# Minibinder substitutions against an actinomycete Hsp90 ATPase activator homologue

The starting design is a helical minibinder of 86 residues that cannot be placed on its target with any confidence. That target is the Activator of Hsp90 ATPase homologue 1/2-like C-terminal domain-containing protein from Actinomycetes, possibly represented here by a single domain.

Target sequence: MLGSLRAEDGRGVVRLEDRVRAAPDDVWSALTSRDRLAVWLGEVDGDLREGGELRARFVATGWEGVVRVRECRPGERLVVETSTPDQPDGRFEISLDVEGECTHLVVEDHGVPLDQVAAYAAGDQVHVEDLVSHLGGGERCDARARFEVLHPLYQRLGLLG

Starting design: SPRPSFAELLAGYRGEFEEFLEKFAEENGRFEGEDADSKISAAIPDFIEEKVKDKRLLRALFEVDAEDPKEVLREVKAIVRKLGLA

Predicted complex (target, then binder):
């Protein structure tokens, strides 16, 4: 997996895709169950239903903020808006589609500061890789070491070439 | 395998890659000792960015390196040894 980077209205968008050997309902559970999120992503406190609001703290990358659930179609689609101090609001769009014995997972991170898009892409990929590992019964990676591999590659790919 | 290896993707650039490794070794020392792996790991993305002009191929090489950097390192170590640079 290596994500793609684009600019949209003066902000970056990170797109990550993978074909996961897991049922859509299992992927969905990993994305929305508080106990499962705590294993691979971090702590969340609040309401995960559509229209809900939660506070999140990601252990791998250190991201902390408020997450508002804008769209929630179980097993299919999750759209959340994110707020952090001193940063513009962001949006994550997650889509699941059945593809044979696999789930086609698409994750997009919108509203990314352009000067930080490579770092966001590397961090987002660490999280998606940890999700895929969790679904296969594996553990989180060494996030710092993995980030140090990915971040220079995203910088060299060049968002605004 | 359903995906081409790093070496398979490089096939059209193999001669240029070997020359790059030889020059890298002249400037930075042979790929020996405790820093051999880090030297090889640094040379790979430098080569890709500097020499690979086809953007589709460049992205494919970076993707393989991102997915399995240990396997890419192993493939390149075999090339380095065949060249007598280790």
């Amino acid at each position: 997996m290596l994500g793609s980077l684009r600019a949209e209205d003066g902000r970056g968008v990170v797109r990550l895709e993978d074909r996961v050997r897991a049922a859509p309902d299992d992927v969905w559970s990993a994305l929305t169950s508080r106990d499962r999120l705590a294993v691979w992503l971090g702590e969340v406190d609040g309401d995960l239903r559509e229209g809900g609001e939660l506070r999140a703290r990601f252990v791998a990358t250190g991201w902390e903020g408020v997450v508002r659930v804008r769209e929630c179609r179980p097993g299919e689609r999750l759209v959340v808006e994110t707020s952090t101090p001193d940063q513009p609001d962001g949006r994550f769009e997650i889509s699941l589609d059945v593809e044979g014995e696999c789930t086609h997972l698409v994750v997009e991170d919108h509203g990314v500061p352009l000067d930080q898009v490579a770092a966001y892409a590397a961090g987002d990929q660490v999280h998606v890789e940890d999700l895929v590992s969790h679904l296969g019964g594996g553990e989180r990676c060494d996030a710092r070491a993995r980030f140090e591999v990915l971040h220079p590659l995203y910088q060299r790919l060049g968002l605004l070439g | 395998s359903p995906r081409p290896s790093f070496a398979e993707l490089l096939a059209g650039y193999r001669g240029e890659f070997e020359e790059f490794l030889e020059k890298f070794a002249e400037e930075n020392g042979r790929f020996e000792g405790e820093d051999a792996d880090s030297k090889i790991s640094a040379a790979i993305p430098d080569f890709i960015e500097e020499k690979v002009k086809d953007k589709r191929l460049l992205r494919a090489l970076f993707e393989v390196d991102a997915e399995d950097p240990k396997e890419v390192l192993r493939e390149v170590k075999a090339i380095v040894r065949k060249l007598g640079l280790a």

All structures and effects on binding described here are computed predictions, not measurements. Each mutant is made from the current lead, meaning the best design so far, and is compared with it. Substitutions are always in the binder.

1. Changing aspartate 65 to isoleucine, in helix 3, makes predicted binding far stronger. The binder now takes up a defined position, with Ile65 against target Leu153. A branched hydrocarbon probably suits this leucine much better than a carboxylate, which is costly to shield from water. This mutant becomes the current lead.

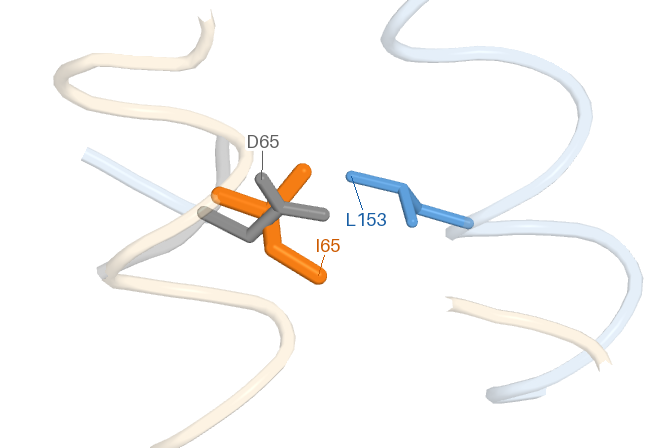
Aspartate 65 to isoleucine beside target Leu153, with the old side chain in gray, the new one in orange and target residues in blue. Each close-up shows one of several predicted models, with close polar atoms joined by dashes; a bond that most other predictions lack is treated as absent in the text.

2. Lysine 55 to methionine and glutamate 63 to methionine, made together in helix 3, are strongly disfavored by the calculation. In the current lead, Lys55 only grazes target Leu160, while Glu63 rests on target Leu2. The mutant has no reliable placement, and the loss cannot be assigned to either substitution alone. Neither is kept.

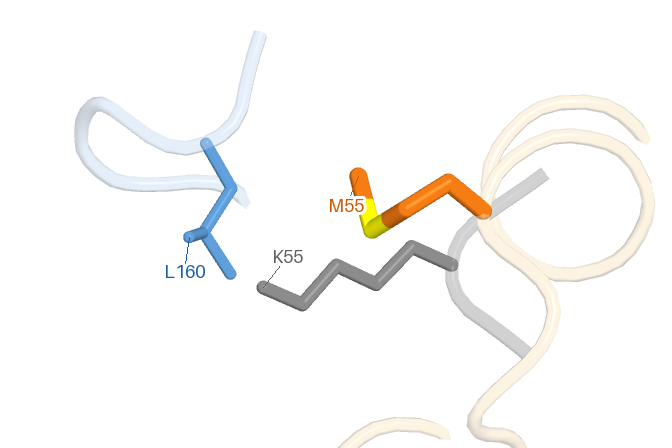
Lysine 55 to methionine, shown with target Leu160.

3. Arginine 59 to isoleucine, also in helix 3, is predicted to impair binding severely. Arg59 hydrogen bonds to the backbone of target Leu2 and Gly3, in the N-terminal loop. An isoleucine side chain cannot form such bonds, which may be why the binder's position becomes uncertain. Arg59 stays.

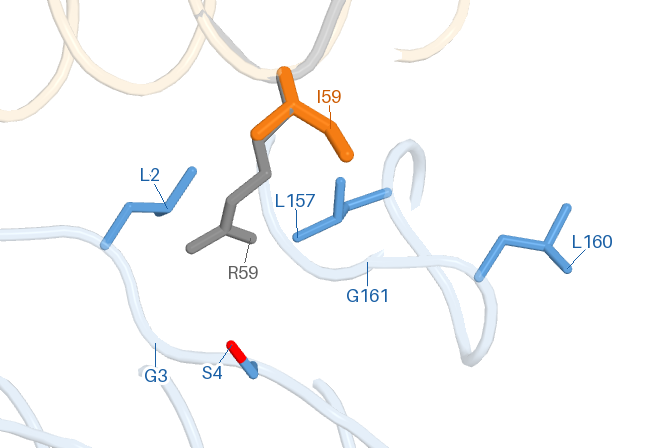
Arginine 59 to isoleucine, laid onto the earlier design's pose, near target Leu2, Gly3, Ser4 and Leu157.

4. With phenylalanine 62 to leucine, in helix 3, the design is expected to be a stronger binder. Both side chains lie against Leu153, Arg156 and Leu157 of the target's C-terminal helix, so the contacts alone do not explain the gain. Leucine may fit there more easily than a rigid ring. Leu62 joins Ile65 in the current lead.

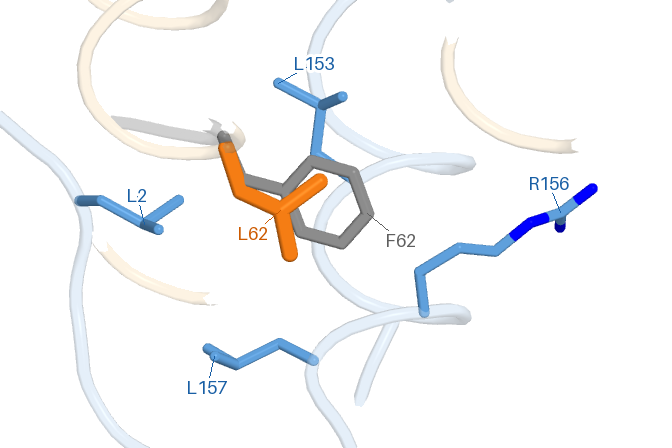
Phenylalanine 62 to leucine among target Leu2, Leu153, Arg156 and Leu157.

5. Arginine 59 to tyrosine gives much weaker predicted binding. In the current lead, Arg59 leans on target Leu2 and Leu157 as well as hydrogen bonding to the backbone of Leu2 and Gly3. Tyrosine can donate a hydrogen bond, but probably lacks the right geometry here. The mutant finds no convincing position and is dropped.

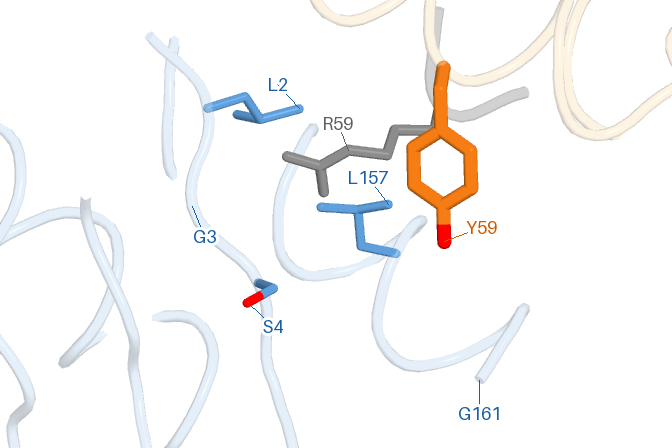
Arginine 59 to tyrosine, with target Leu2, Gly3, Ser4 and Leu157.

6. Arginine 59 to threonine is heavily disfavored by the calculation. Although polar, threonine is probably too short to reach the backbone of target Leu2 and Gly3 or to cover Leu157 as arginine does. No dependable arrangement of the complex emerges, and the current lead stands.

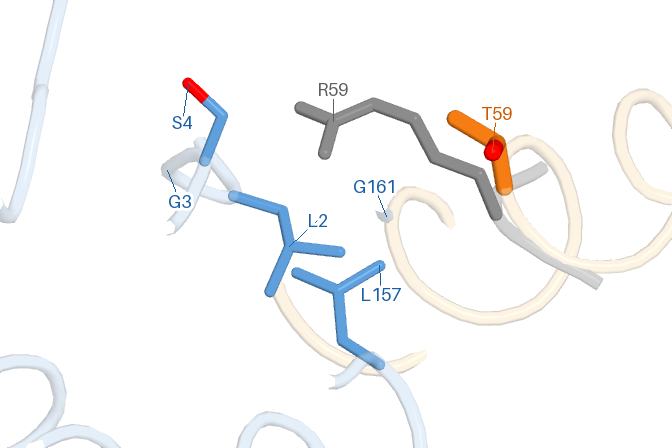
Arginine 59 to threonine, superimposed on the earlier design's pose, beside target Leu2, Gly3, Ser4 and Leu157.

7. On changing arginine 59 to valine, predicted binding becomes far weaker. This small nonpolar side chain offers no hydrogen bond to the target's loop and little surface to replace arginine's contact with target Leu2 and Leu157. That likely accounts for the uncertain placement, and valine is not retained.

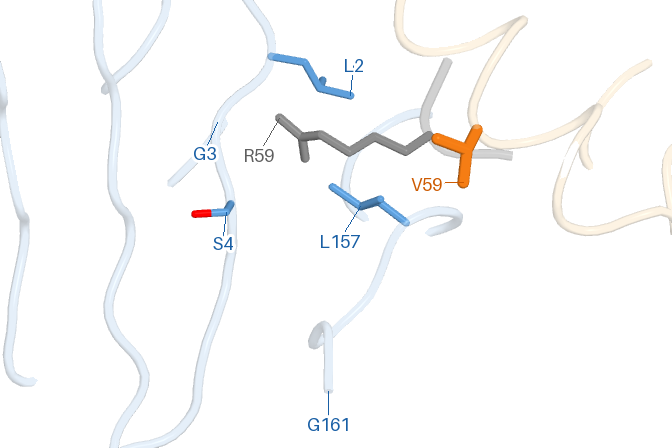
Arginine 59 to valine, near target Leu2, Gly3, Ser4 and Leu157.

8. Arginine 59 to isoleucine, this time alongside Leu62, is expected to give a much weaker binder. As in mutant 3, the side chain that bonds to the target backbone is gone and the complex is poorly defined. The preference for arginine thus holds with either phenylalanine or leucine at position 62, and Arg59 remains.

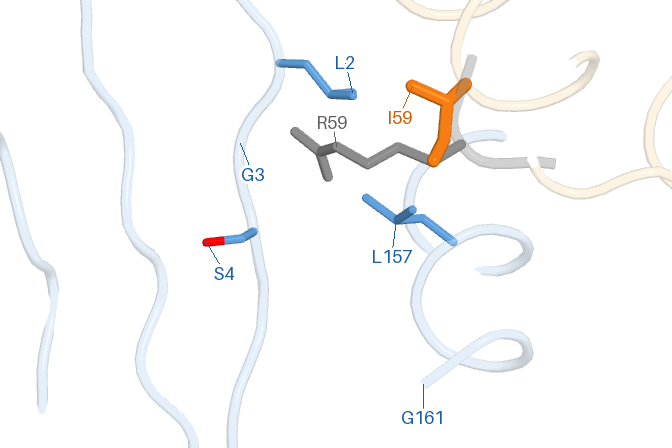
Arginine 59 to isoleucine, with target Leu2, Gly3, Ser4 and Leu157.

9. Leucine 58 to methionine, in helix 3, is predicted to improve binding. Leu58 sits against target Leu157, whereas Met58 only brushes target Arg156 and Leu157. Lighter contact does not explain the gain, though a flexible, unbranched side chain might let its neighbors settle better. Met58 is carried forward.

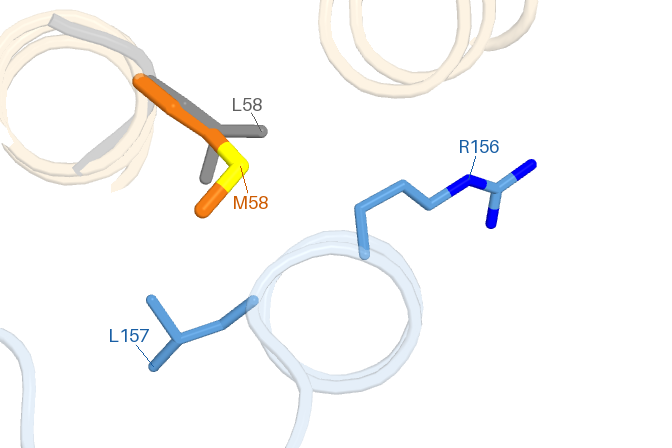
Leucine 58 to methionine, next to target Arg156 and Leu157.

10. Proline 45 to glutamate, in helix 2, leaves predicted binding about the same. Pro45 rests against target Arg156, while Glu45 only skims that residue and target Pro152. Binder Asp46 also loses its salt bridge to Arg156. Either these contacts matter little or the added negative charge near the arginine offsets their loss. The current lead is unchanged.

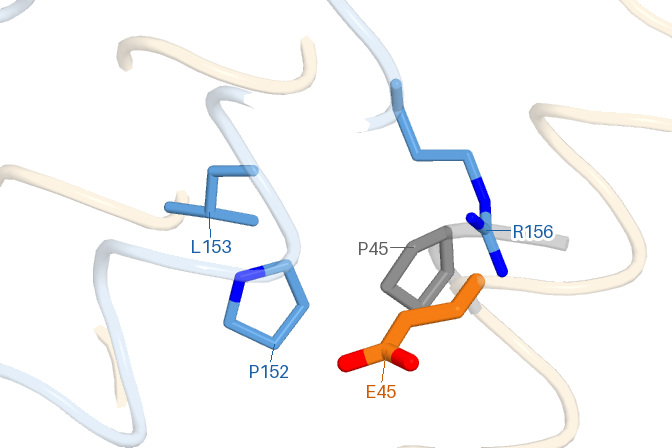
Proline 45 to glutamate, with target Pro152, Leu153 and Arg156.

11. The combination of proline 45 to leucine, in helix 2, and glutamate 67 to aspartate, in helix 3, is favored by the calculation. Leu45 lies against target Arg156 as proline does, and Asp67 preserves the hydrogen bond to the backbone of target Met1. Leucine may cover the arginine's hydrocarbon stem better, or the shorter acid may hold its bond with less flexibility, but their effects are not separated. Both enter the current lead.

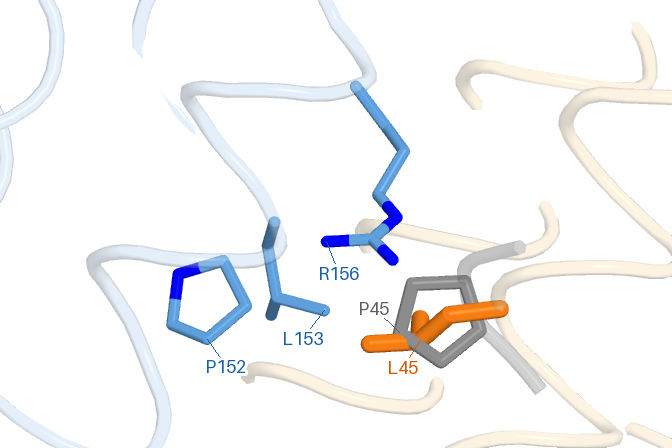
Proline 45 to leucine, with target Pro152, Leu153 and Arg156.

12. Glutamate 49 to glutamine, in helix 2, is neither favored nor disfavored by the calculation. Glu49 both lies along target Arg156 and forms a salt bridge with it. Neutral Gln49 keeps only the packing, which suggests that this charge pairing adds little. The substitution is not taken up.

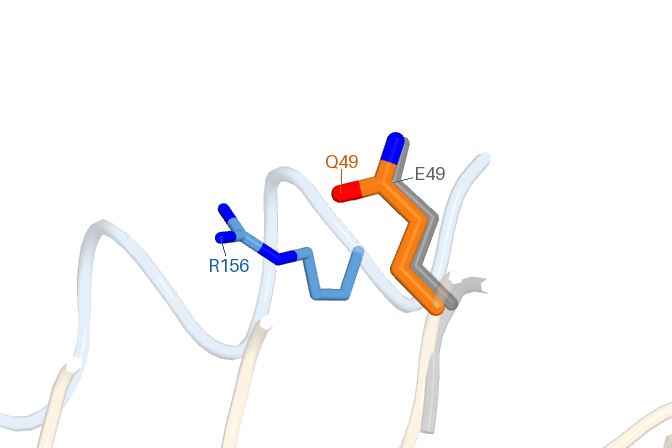
Glutamate 49 to glutamine, beside target Arg156.

13. Leucine 45 to alanine together with leucine 62 to methionine is predicted to impair binding greatly. Ala45 has no lasting contact with the target, giving up leucine's hold on Arg156, while Met62 still meets target Leu153, Arg156 and Leu157. Elsewhere, binder Asp46 loses its salt bridge to Arg156, and binder Arg59 parts from Leu157. This mutant alone cannot apportion the loss, and both substitutions are discarded.

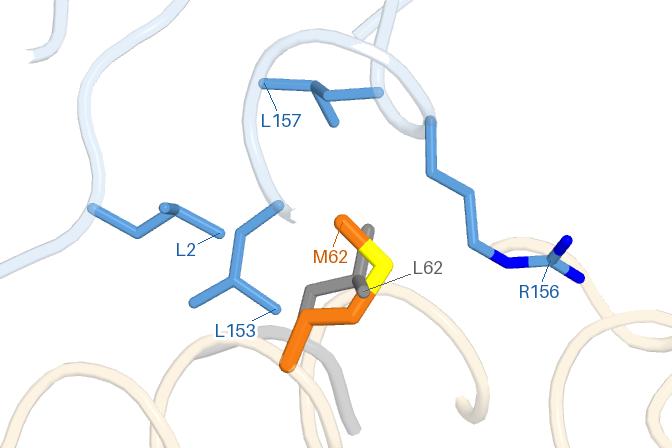
Leucine 62 to methionine in the double mutant, with target Leu2, Leu153, Arg156 and Leu157.

14. After changing glutamate 49 to aspartate, predicted binding is essentially unchanged. The shorter acid still touches target Arg156 but no longer forms the salt bridge. As with glutamine, the bridge appears dispensable while the packing remains. The current lead keeps Glu49.

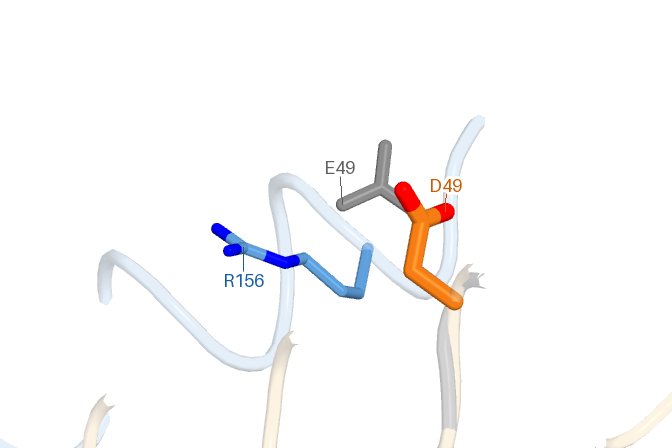
Glutamate 49 to aspartate, beside target Arg156.

15. Leucine 62 to valine is expected to make a far weaker binder. Val62 retains target Leu153 and Leu157 and picks up Leu2, but it no longer reaches Arg156. Binder Arg59 also loses contact with Leu157. Being shorter and branched close to the backbone, valine probably fills this site poorly. Leu62 is retained.

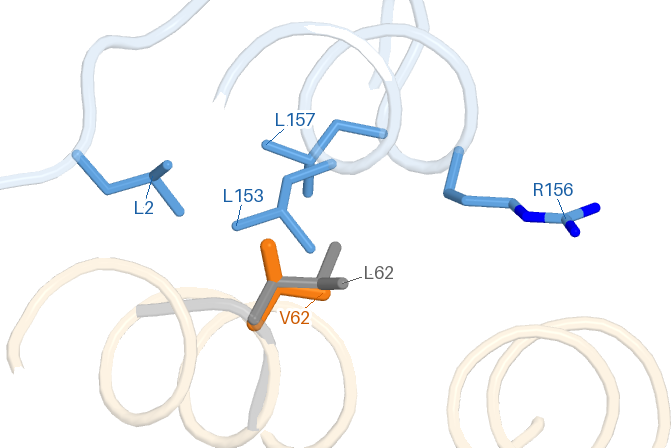
Leucine 62 to valine among target Leu2, Leu153, Arg156 and Leu157.

16. Arginine 59 to tryptophan is sharply disfavored by the calculation. Tryptophan has bulk and a hydrogen bond donor, but its rigid rings probably cannot follow arginine's path past target Leu2 and Leu157 to the loop backbone. The binder can no longer be positioned reliably, and the mutant is set aside.

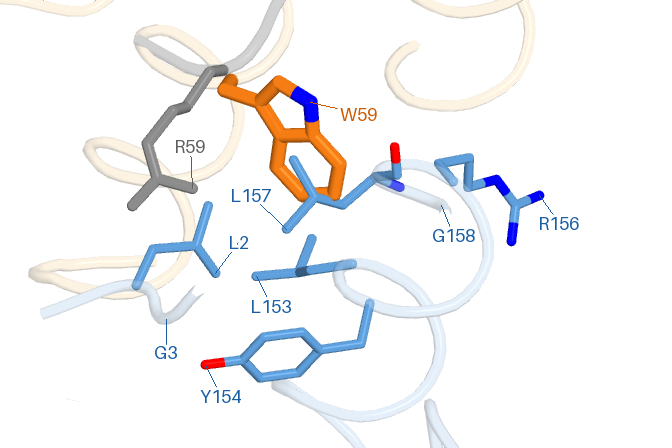
Arginine 59 to tryptophan, laid onto the earlier design's pose, with target residues including Leu2, Gly3, Leu153 and Leu157.

17. With leucine 62 to methionine on its own, predicted binding is weaker. Met62 touches target Arg156 and Leu157 but not Leu153. Binder Leu45 gains contact with Leu153 and a backbone hydrogen bond to Arg156, while binder Glu49 and Arg59 stop packing against Arg156 and Leu157, respectively. Methionine's shape seems to unsettle the surrounding fit, and it is not kept. The loss is smaller than in mutant 13, suggesting that Ala45 adds to the damage there.

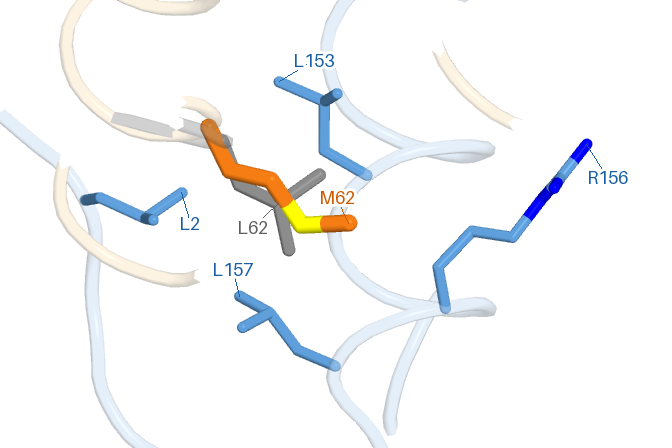
Leucine 62 to methionine, with target Leu2, Leu153, Arg156 and Leu157.

The best design overall is mutant 11, which carries proline 45 to leucine, leucine 58 to methionine, phenylalanine 62 to leucine, aspartate 65 to isoleucine and glutamate 67 to aspartate. Its interface is modelled with confidence, and its predicted binding is far stronger than that of the starting design.

Final design: SPRPSFAELLAGYRGEFEEFLEKFAEENGRFEGEDADSKISAAILDFIEEKVKDKRLMRALLEVIADDPKEVLREVKAIVRKLGLA

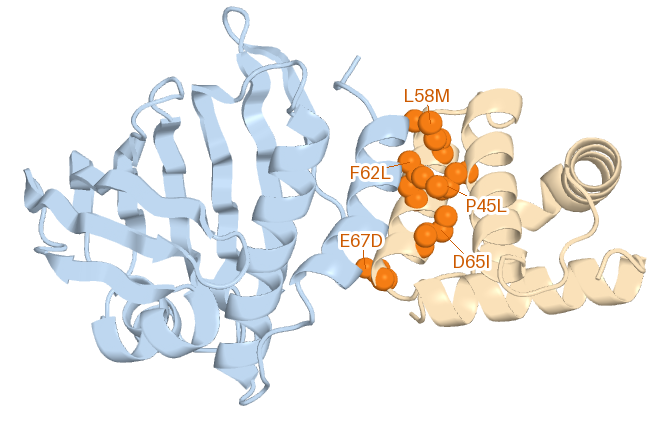
The whole final complex, with the target in pale blue, the binder in pale orange and side chains that differ from the start as orange spheres.

Against this target, the predictions favor a binder whose helix 3 engages both the N-terminal loop and the C-terminal helix, chiefly through positions 59, 62 and 65. Position 59 calls for arginine, which hydrogen bonds to the backbone of target Leu2 and Gly3 while lying against Leu2 and Leu157. Position 65 suits a hydrophobic side chain such as isoleucine, facing target Leu153. At position 62 shape appears to matter as well as hydrophobicity, with leucine preferred over phenylalanine, methionine and especially valine. Nearby, methionine is favored over leucine at position 58 despite its light contact.

Around this core, binder Leu45, Asp46 and Glu49 gather at target Arg156, and position 49 accepts glutamine or aspartate about equally well. Binder Glu63 meets target Leu2, binder Ala66 makes a backbone hydrogen bond to target Arg146, binder Asp67 bonds to the backbone of target Met1, and binder Pro69 rests on target Val149. Those contacts are not tested singly, and Leu45 and Asp67 are favored as a pair. The predictions argue against replacing Arg59, placing aspartate at 65, shortening Leu62 or putting methionine at both 55 and 63, and probably against trimming Leu45 to alanine.